Client: The target is an HVO-2833 C-terminal domain-containing protein from Halobacteria.

Target sequence: MSELLPATLCCHTLVIDSEARTQSYCLLLLGHVDVDRDELHDQAVKYDIDTLVEDPLTYLDTSGEQRTSRLPEWKDFQELAEDYRVTA

Starting antibody Fv: VH: EVQLVESGGALVQPGRSLRLSCAASGFSFSFYIMHWVRQAPGKGLEWVSGIVLSGSPLGYADSVKGRFTISRDNAKNSLYLQVNSLRAEDTALYYCVKQGGPGSINPDRKDLLTYWGQGTLVTVSS VL: DIVMTQFPLSLPVTPGEPASISCRSSQSLHPFEGYTRLDWYLQKPGQSPQLLIYLASIRYSGVPDRFSGSGSGTDFTLKISRVEAEDVGVYYCMQYLSRLTFGQGTRLEIK

This is the structural model for those sequences.
Amino acid sequence: MSELLPATLCCHTLVIDSEARTQSYCLLLLGHVDVDRDELHDQAVKYDIDTLVEDPLTYLDTSGEQRTSRLPEWKDFQELAEDYRVTA
Amino acid sequence: EVQLVESGGALVQPGRSLRLSCAASGFSFSFYIMHWVRQAPGKGLEWVSGIVLSGSPLGYADSVKGRFTISRDNAKNSLYLQVNSLRAEDTALYYCVKQGGPGSINPDRKDLLTYWGQGTLVTVSS
Amino acid sequence: DIVMTQFPLSLPVTPGEPASISCRSSQSLHPFEGYTRLDWYLQKPGQSPQLLIYLASIRYSGVPDRFSGSGSGTDFTLKISRVEAEDVGVYYCMQYLSRLTFGQGTRLEIK
């Protein structure tokens, strides 16, 4: 029984490692995959990391205007996202 | 189902203050940006302010800067707008608006920028 | 701030005829994910705004086929192929790339 939903994967990744590269990977998952935020919220609360997940969501929702220091500049994320979209 | 119910609008004299509230239900409120949008009688829609998940404001329309304060209480699923030093030009119907996340294109599950309350009326007159 | 400009501001239409409303943004609404953050709303008298079109071109559930949206970058159009009496109201374009900004509105009325 393995539930590797995008929301669960993002939460597990952030619990293990909150470095900039790992946060960028979660940003790609959240922005690329049609993640149900109500489901994401349930998972984040379950693992007691809902506050941690708010930062990448806010970043995506504000096109990088509001970001923590662990998140990349918006144009750097845009470059990463374009590279990911091409290879996917 | 998503529901947004505004309250706190009243008829007041210039210079007074009100606190507008929006009770939210049917979604995980703490994971969504929220907005206040107003409409003066017979006029168009004007964005007032927005607030990110953690409670930091996105900014304020120039017409309300320094007088209005947006806030939220995620434990109570509630959005607030403190409206101070009210002027006649603040007379409007004030809508609570839910914003969805970027990148969602699934029409069966997404149109999150489309949920508006019915509004609460603020009338400022001498 | 992104400024949204609508044309025309007033649009009298004979029932059964087509209508076209233009919206222009002061900067491109093209986000990093390739989705245009542009909606169209209809506000009927005494009602809250209701969504017609999102992501510039996608009809919201329950919106009749006669409504269509198009455009990219900075220039967008809402078309009604055959105007009906219930289409009367004020139409707004709105961007949500950066905060929320509305066009001035286009009042559609039956002449």
């Amino acid at each position: 029984m393995s539930e590797l939903l995008p929301a669960t994967l993002c939460c597990h990744t952030l619990v293990i490692d909150s470095e900039a590269r790992t946060q960028s990977y979660c940003l790609l998952l959240l922005g690329h995959v049609d993640v149900d935020r109500d489901e994401l919220h349930d998972q984040a609360v379950k693992y007691d990391i809902d506050t941690l997940v708010e930062d990448p969501l806010t970043y995506l929702d504000t096109s990088g205007e509001q970001r923590t220091s662990r998140l990349p500049e918006w144009k750097d994320f845009q470059e990463l996202a374009e590279d990911y979209r091409v290879t996917a | 189902e998503v529901q947004l119910v505004e309250s706190g609008g009243a008829l007041v004299q210039p210079g007074r203050s009100l606190r507008l509230s929006c009770a939210a239900s049917g979604f995980s409120f703490s994971f969504y940006i929220m907005h206040w949008v107003r409409q003066a009688p017979g006029k168009g829609l004007e964005w007032v302010s927005g607030i990110v998940l953690s409670g930091s404001p996105l900014g304020y329309a120039d017409s309300v800067k320094g007088r209005f304060t947006i806030s939220r209480d995620n434990a109570k699923n509630s959005l607030y707008l403190q409206v101070n030093s009210l002027r006649a030009e603040d007379t409007a119907l004030y809508y609570c608006v839910k914003q969805g996340g970027p990148g969602s294109i699934n029409p069966d599950r997404k149109d999150l920028l489309t949920y508006w309350g019915q509004g609460t009326l603020v009338t400022v007159s001498s | 701030d992104i400024v949204m400009t609508q044309f025309p501001l007033s649009l009298p239409v004979t029932p059964g005829e087509p209508a076209s409303i233009s919206c222009r943004s002061s900067q491109s609404l093209h986000p990093f994910e390739g989705y245009t953050r542009l909606d169209w709303y209809l506000q009927k008298p005494g009602q809250s705004p209701q969504l017609l079109i999102y992501l510039a071109s996608i009809r919201y559930s329950g919106v009749p086929d006669r409504f269509s949206g198009s455009g990219s970058g900075t220039d967008f159009t809402l078309k009604i192929s055959r105007v009906e009496a219930e289409d009367v109201g004020v139409y707004y374009c709105m961007q949500y790339l950066s905060r929320l900004t509305f066009g001035q509105g286009t009042r559609l009325e039956i002449k």

Consultant: Every structure and effect on binding discussed here is computed, not measured.

Client: Numbering each chain sequentially, what does light-chain H30F do?

Consultant: His30, in CDR-L1, has no steady target contact. Predicted binding is essentially unchanged, so the starting design remains the incumbent. Phenylalanine finds no partner either, which probably explains the indifference.

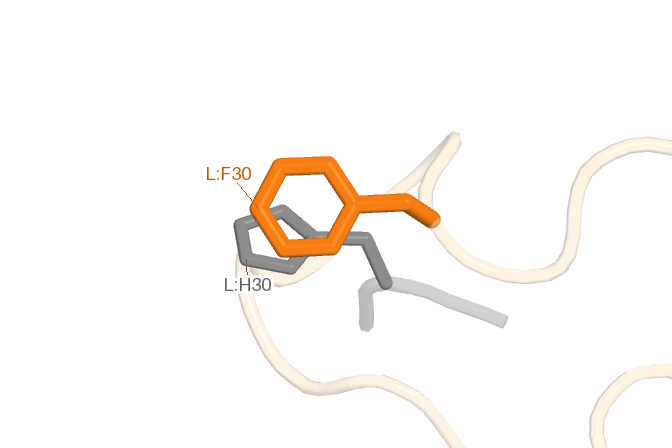
Light-chain H30F, with the old side chain gray and the new orange; target residues, blue in close-ups, are too distant to appear. Dashes in these pictures mark polar contacts in a single prediction; only those that persist from model to model count as bonds in the text.

Client: And heavy-chain P102E?

Consultant: Pro102, in CDR-H3, rests against target Asp61. The modelled interaction is about as strong as before, and proline stays. The pose shifts, with glutamate making no lasting contact, so the proline contact seems dispensable.

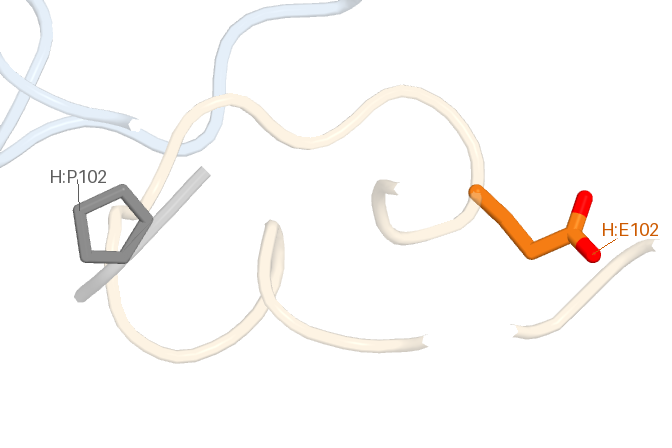
Heavy-chain P102E, with no target residue near enough to draw.

Client: What about heavy-chain F31I?

Consultant: Phe31, in CDR-H1, nestles among target Leu40, His41, Ala44, Asp50, Val53, Glu54 and Leu57, while its backbone hydrogen-bonds to Arg37. The substitution is predicted to impair binding. The mutant cannot be placed reliably; presumably a smaller, branched side chain fills this pocket less well than a flat ring.

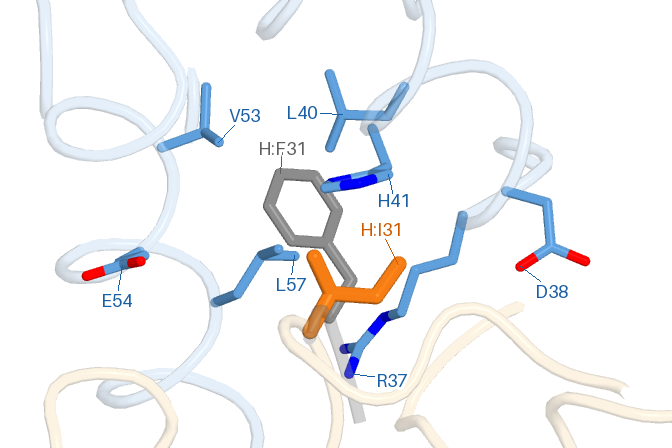
Heavy-chain F31I among target Arg37, Leu40, His41, Val53 and Leu57.

Client: How does heavy-chain P57H fare?

Consultant: The backbone of Pro57, in CDR-H2, hydrogen-bonds to target Gln66. The modelled interaction gets weaker. No dependable pose emerges, but proline's rigidity may help position that backbone.

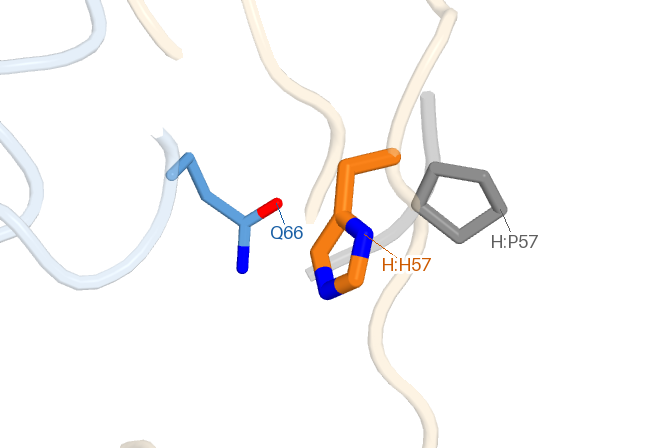
Heavy-chain P57H beside target Gln66.

Client: What happens with heavy-chain P102A?

Consultant: This again replaces the proline lying against target Asp61. It is predicted to stabilize the complex, and the mutant becomes the incumbent. Alanine only grazes target Arg37 and Asp61, but heavy-chain Gly101 gains a backbone hydrogen bond to Arg37, and heavy-chain Ile105 meets target Trp74. Removing proline may let the loop settle, a benefit that glutamate's charge near Asp61 could have cancelled.

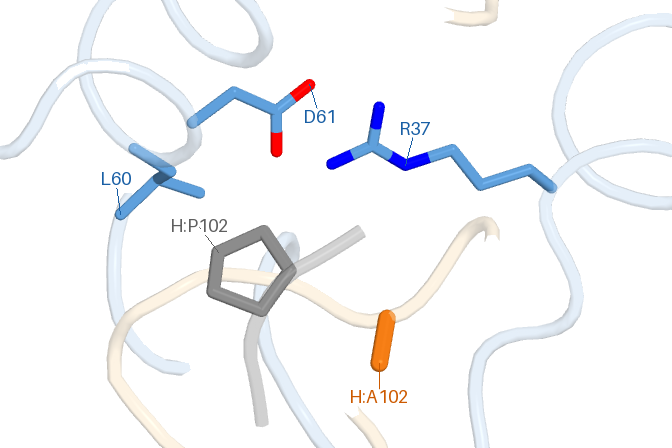
Heavy-chain P102A with target Arg37, Leu60 and Asp61.

Client: And heavy-chain K110E?

Consultant: Lys110, in CDR-H3, has no consistent target partner in this incumbent. Reversing its charge leaves predicted binding about level, so lysine stays. Glutamate is also unengaged. Heavy-chain Pro57 gains a backbone bond to target Gln66, while heavy-chain Phe31 and Ile105 lose target Glu54 and Trp74, respectively; these changes may offset each other.

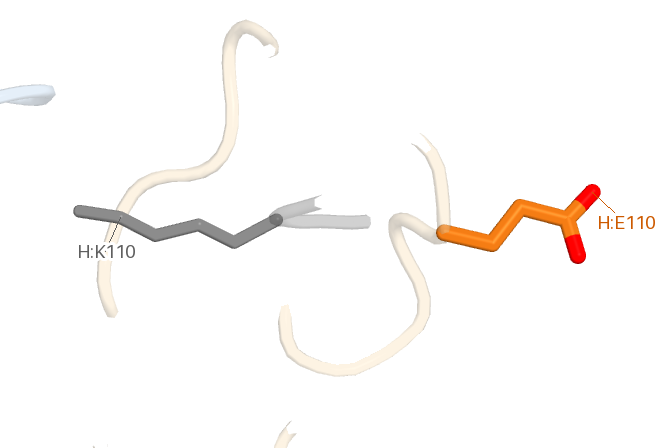
Heavy-chain K110E, with no target residue within drawing range.

Client: What does heavy-chain Y32S do?

Consultant: Tyr32, in CDR-H1, lies against target Arg37 and Asp38 and hydrogen-bonds to the latter. Serine is predicted to destabilize the complex severely. The pose is uncertain, but serine is probably too short to replace either the ring's packing or its hydroxyl's reach.

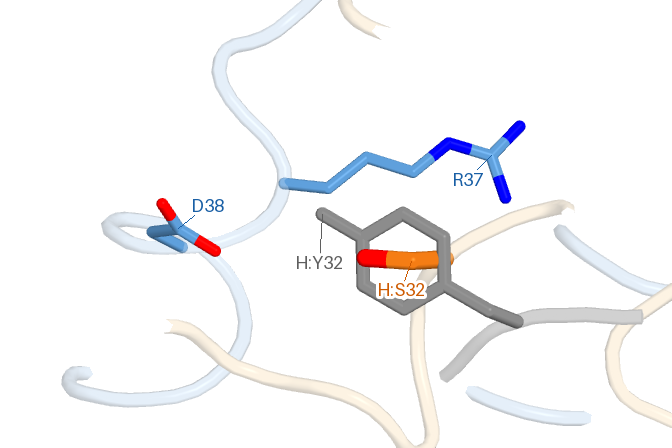
Heavy-chain Y32S beside target Arg37 and Asp38.

Client: How about heavy-chain N106Q?

Consultant: Asn106, in CDR-H3, brushes target Gly31 and Val33. With glutamine, the modelled interaction weakens. Gln106 holds no steady contact, and neighbouring Ile105 trades target Trp74 and Arg85 for Gly31 and Ala81. Even this conservative substitution may rearrange the loop unfavorably.

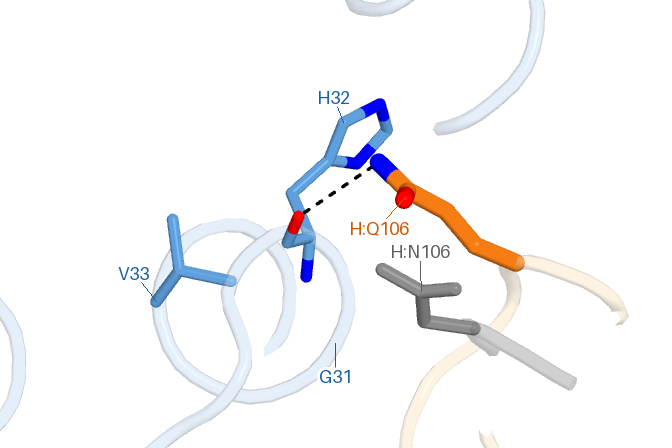
Heavy-chain N106Q with target Gly31, His32 and Val33.

Client: And heavy-chain V52H?

Consultant: Val52, in CDR-H2, sits against target Thr58 and Gln66. Histidine is predicted to impair binding greatly. Without a trustworthy pose, I can only suggest that a larger, polar ring fits poorly where compact valine sat.

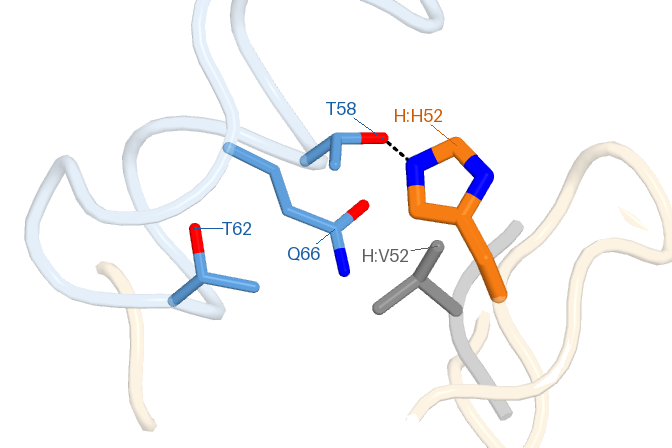
Heavy-chain V52H near target Thr58, Thr62 and Gln66.

Client: What comes of heavy-chain F31Y?

Consultant: Phe31 occupies the pocket that includes target Leu40, Val53 and Leu57. The modelled interaction gets much weaker. Tyrosine keeps most contacts and hydrogen-bonds to the backbone of target Asp50, but heavy-chain Ser28 and Ile105 lose their bonds to target His41 and Arg85, respectively. Accommodating the hydroxyl may cost more than its new bond repays.

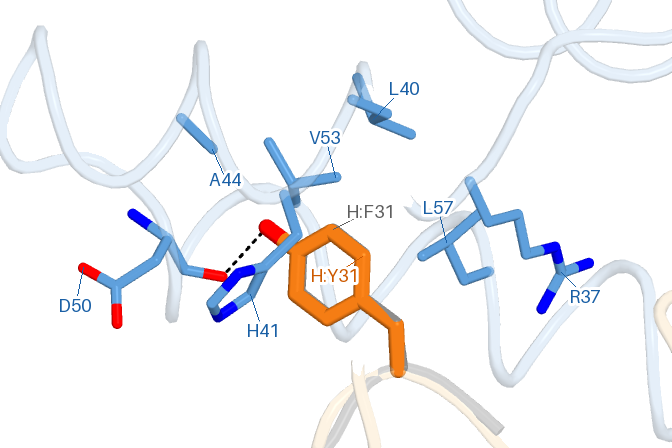
Heavy-chain F31Y among target Leu40, His41, Asp50, Val53 and Leu57.

Client: What about heavy-chain N106R?

Consultant: Asn106 has only glancing contact with target Gly31 and Val33. Arginine is predicted to improve binding greatly, and joins Ala102 in the incumbent. It merely skims Gly31, but the pose shifts: heavy-chain Gly103 and Ser104 form backbone hydrogen bonds to target Arg37, and Ile105 leaves target Trp74 and Phe77 for Arg37. Heavy-chain Gly101 loses its bond. The gain may come from this reseated loop, perhaps helped by positive charge near an acidic target.

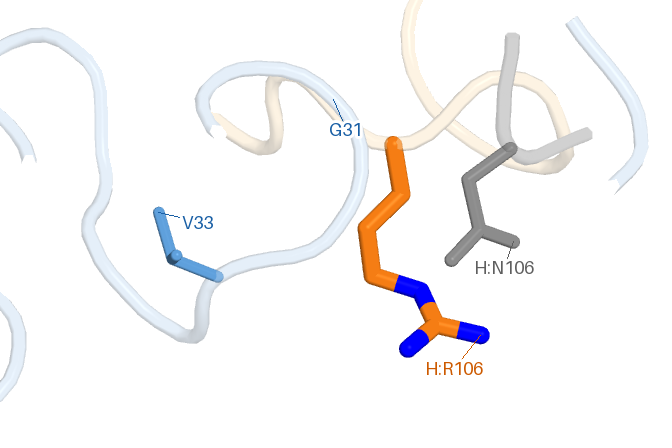
Heavy-chain N106R with target Gly31 and Val33.

Client: And heavy-chain R106Y?

Consultant: Arg106 just reaches target Gly31. Replacing it is predicted to destabilize the complex sharply. Tyrosine touches more, contacting target Gly31, His32 and Arg85, yet the pose moves and heavy-chain Gly103 and Ser104 lose their bonds to target Arg37. That loop arrangement apparently matters more than local packing.

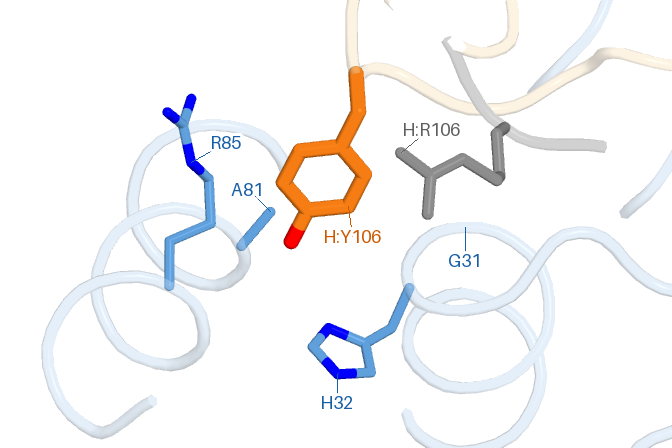
Heavy-chain R106Y with target Gly31, His32, Ala81 and Arg85.

Client: How does heavy-chain S28R fare?

Consultant: Ser28, in CDR-H1, touches and hydrogen-bonds to target Asp38 and His41. The modelled interaction gets weaker. Arginine keeps the backbone bond to Asp38 and forms a salt bridge with target Asp42, but serine's side-chain bonds vanish, as does the bond from heavy-chain Ser104 to target Arg37. A short polar group seems to fit better.

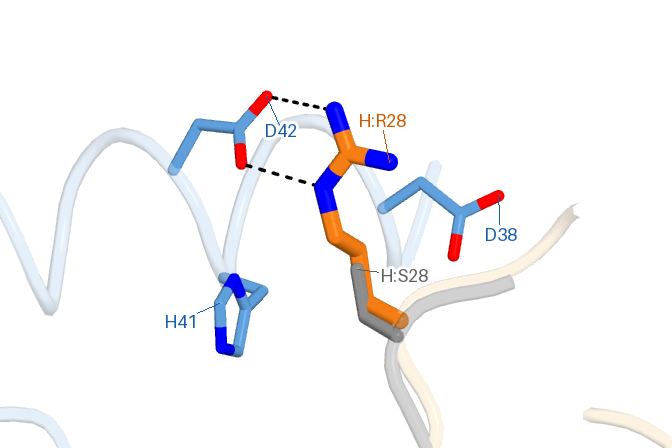
Heavy-chain S28R beside target Asp38, His41 and Asp42.

Client: What does heavy-chain Y32W do?

Consultant: Tyr32 leans on target Arg37 and bonds to Asp38. Tryptophan is predicted to impair binding heavily. It preserves those contacts, but the pose shifts and heavy-chain Gly103, Ser104 and Ile105 all release Arg37. The larger ring may disturb how CDR-H3 approaches that shared partner.

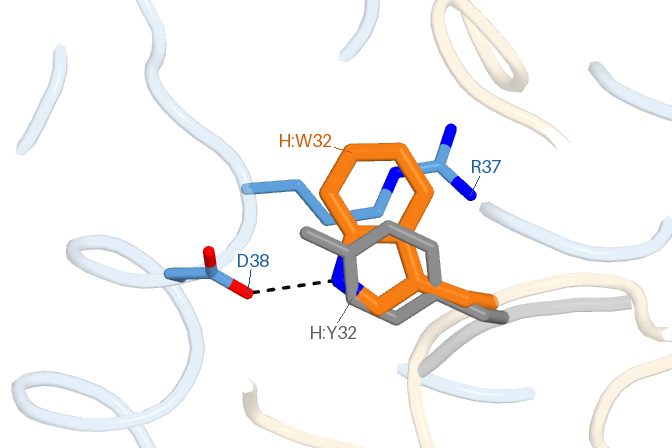
Heavy-chain Y32W with target Arg37 and Asp38.

Client: And light-chain Y35M?

Consultant: Tyr35, in CDR-L1, rests on target Thr87. The modelled interaction becomes far weaker. Methionine makes no stable contact; heavy-chain Pro107 also loses target His32 and Ala88, and heavy-chain Ser104 its bond to target Arg37. The ring may therefore help brace CDR-H3.

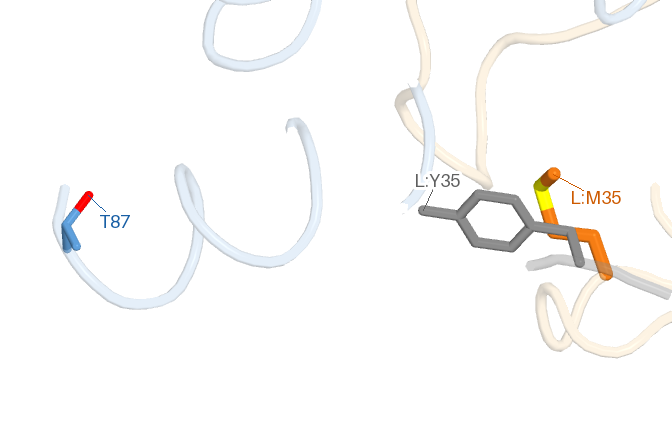
Light-chain Y35M near target Thr87.

Client: What happens with heavy-chain G103W?

Consultant: Gly103, in CDR-H3, bonds backbone to backbone with target Arg37. The substitution is predicted to destabilize the complex greatly. Tryptophan lies against target Gly31 in a shifted pose, and heavy-chain residues 103 to 105 lose their hold on Arg37. This turn probably needs glycine's small size or flexibility.

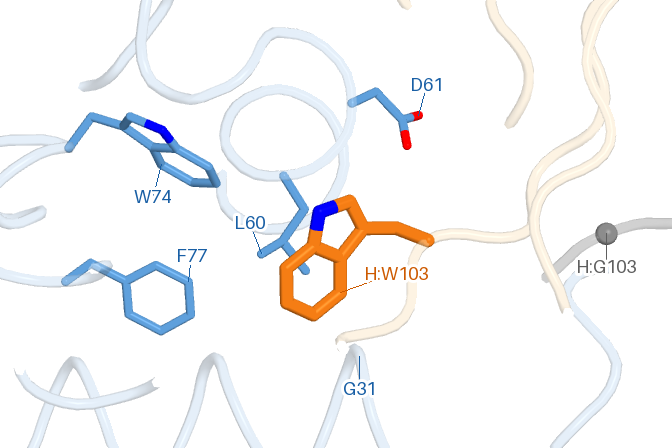
Heavy-chain G103W with target Gly31, Leu60, Asp61, Trp74 and Phe77.

Client: Which design is best overall?

Consultant: Heavy-chain P102A/N106R, which has a confidently modelled interface and is predicted to bind far better than the start.

Its sequence: VH: EVQLVESGGALVQPGRSLRLSCAASGFSFSFYIMHWVRQAPGKGLEWVSGIVLSGSPLGYADSVKGRFTISRDNAKNSLYLQVNSLRAEDTALYYCVKQGGAGSIRPDRKDLLTYWGQGTLVTVSS VL: DIVMTQFPLSLPVTPGEPASISCRSSQSLHPFEGYTRLDWYLQKPGQSPQLLIYLASIRYSGVPDRFSGSGSGTDFTLKISRVEAEDVGVYYCMQYLSRLTFGQGTRLEIK

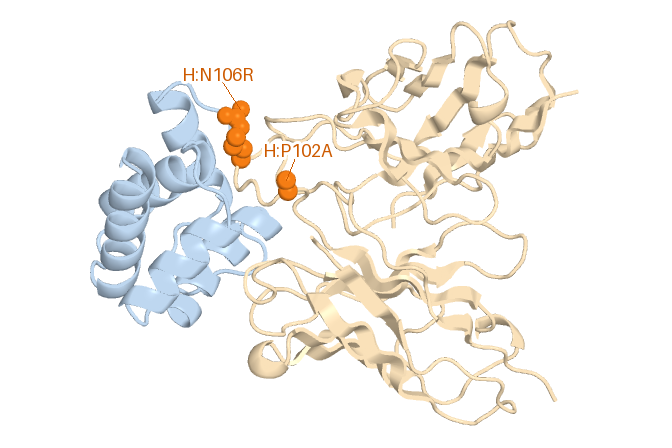
The final complex, with the target pale blue, the binder pale orange and the heavy-chain P102A/N106R side chains as orange spheres.

Client: What does this target want from a binder?

Consultant: The predictions favor a closely fitted heavy-chain CDR-H1: small, polar Ser28 at target Asp38 and His41, Phe31 in the largely hydrophobic pocket, and Tyr32 over target Arg37 and Asp38. Compact heavy-chain Val52, rigid heavy-chain Pro57 and aromatic light-chain Tyr35 support it.

In heavy-chain CDR-H3, they favor small Ala102, flexible Gly103 and positively charged Arg106, apparently because these help residues 103 to 105 grip target Arg37. Heavy-chain Lys110, earlier unengaged, now contacts target Leu60 and Asp61, so its tolerance of substitution may not persist.

They disfavor resizing the CDR-H1 aromatics, adding a hydroxyl in the pocket, and adding bulk at heavy-chain positions 52 or 103. Above all, they argue against gaining a side-chain contact at the expense of the backbone hydrogen bonds to target Arg37.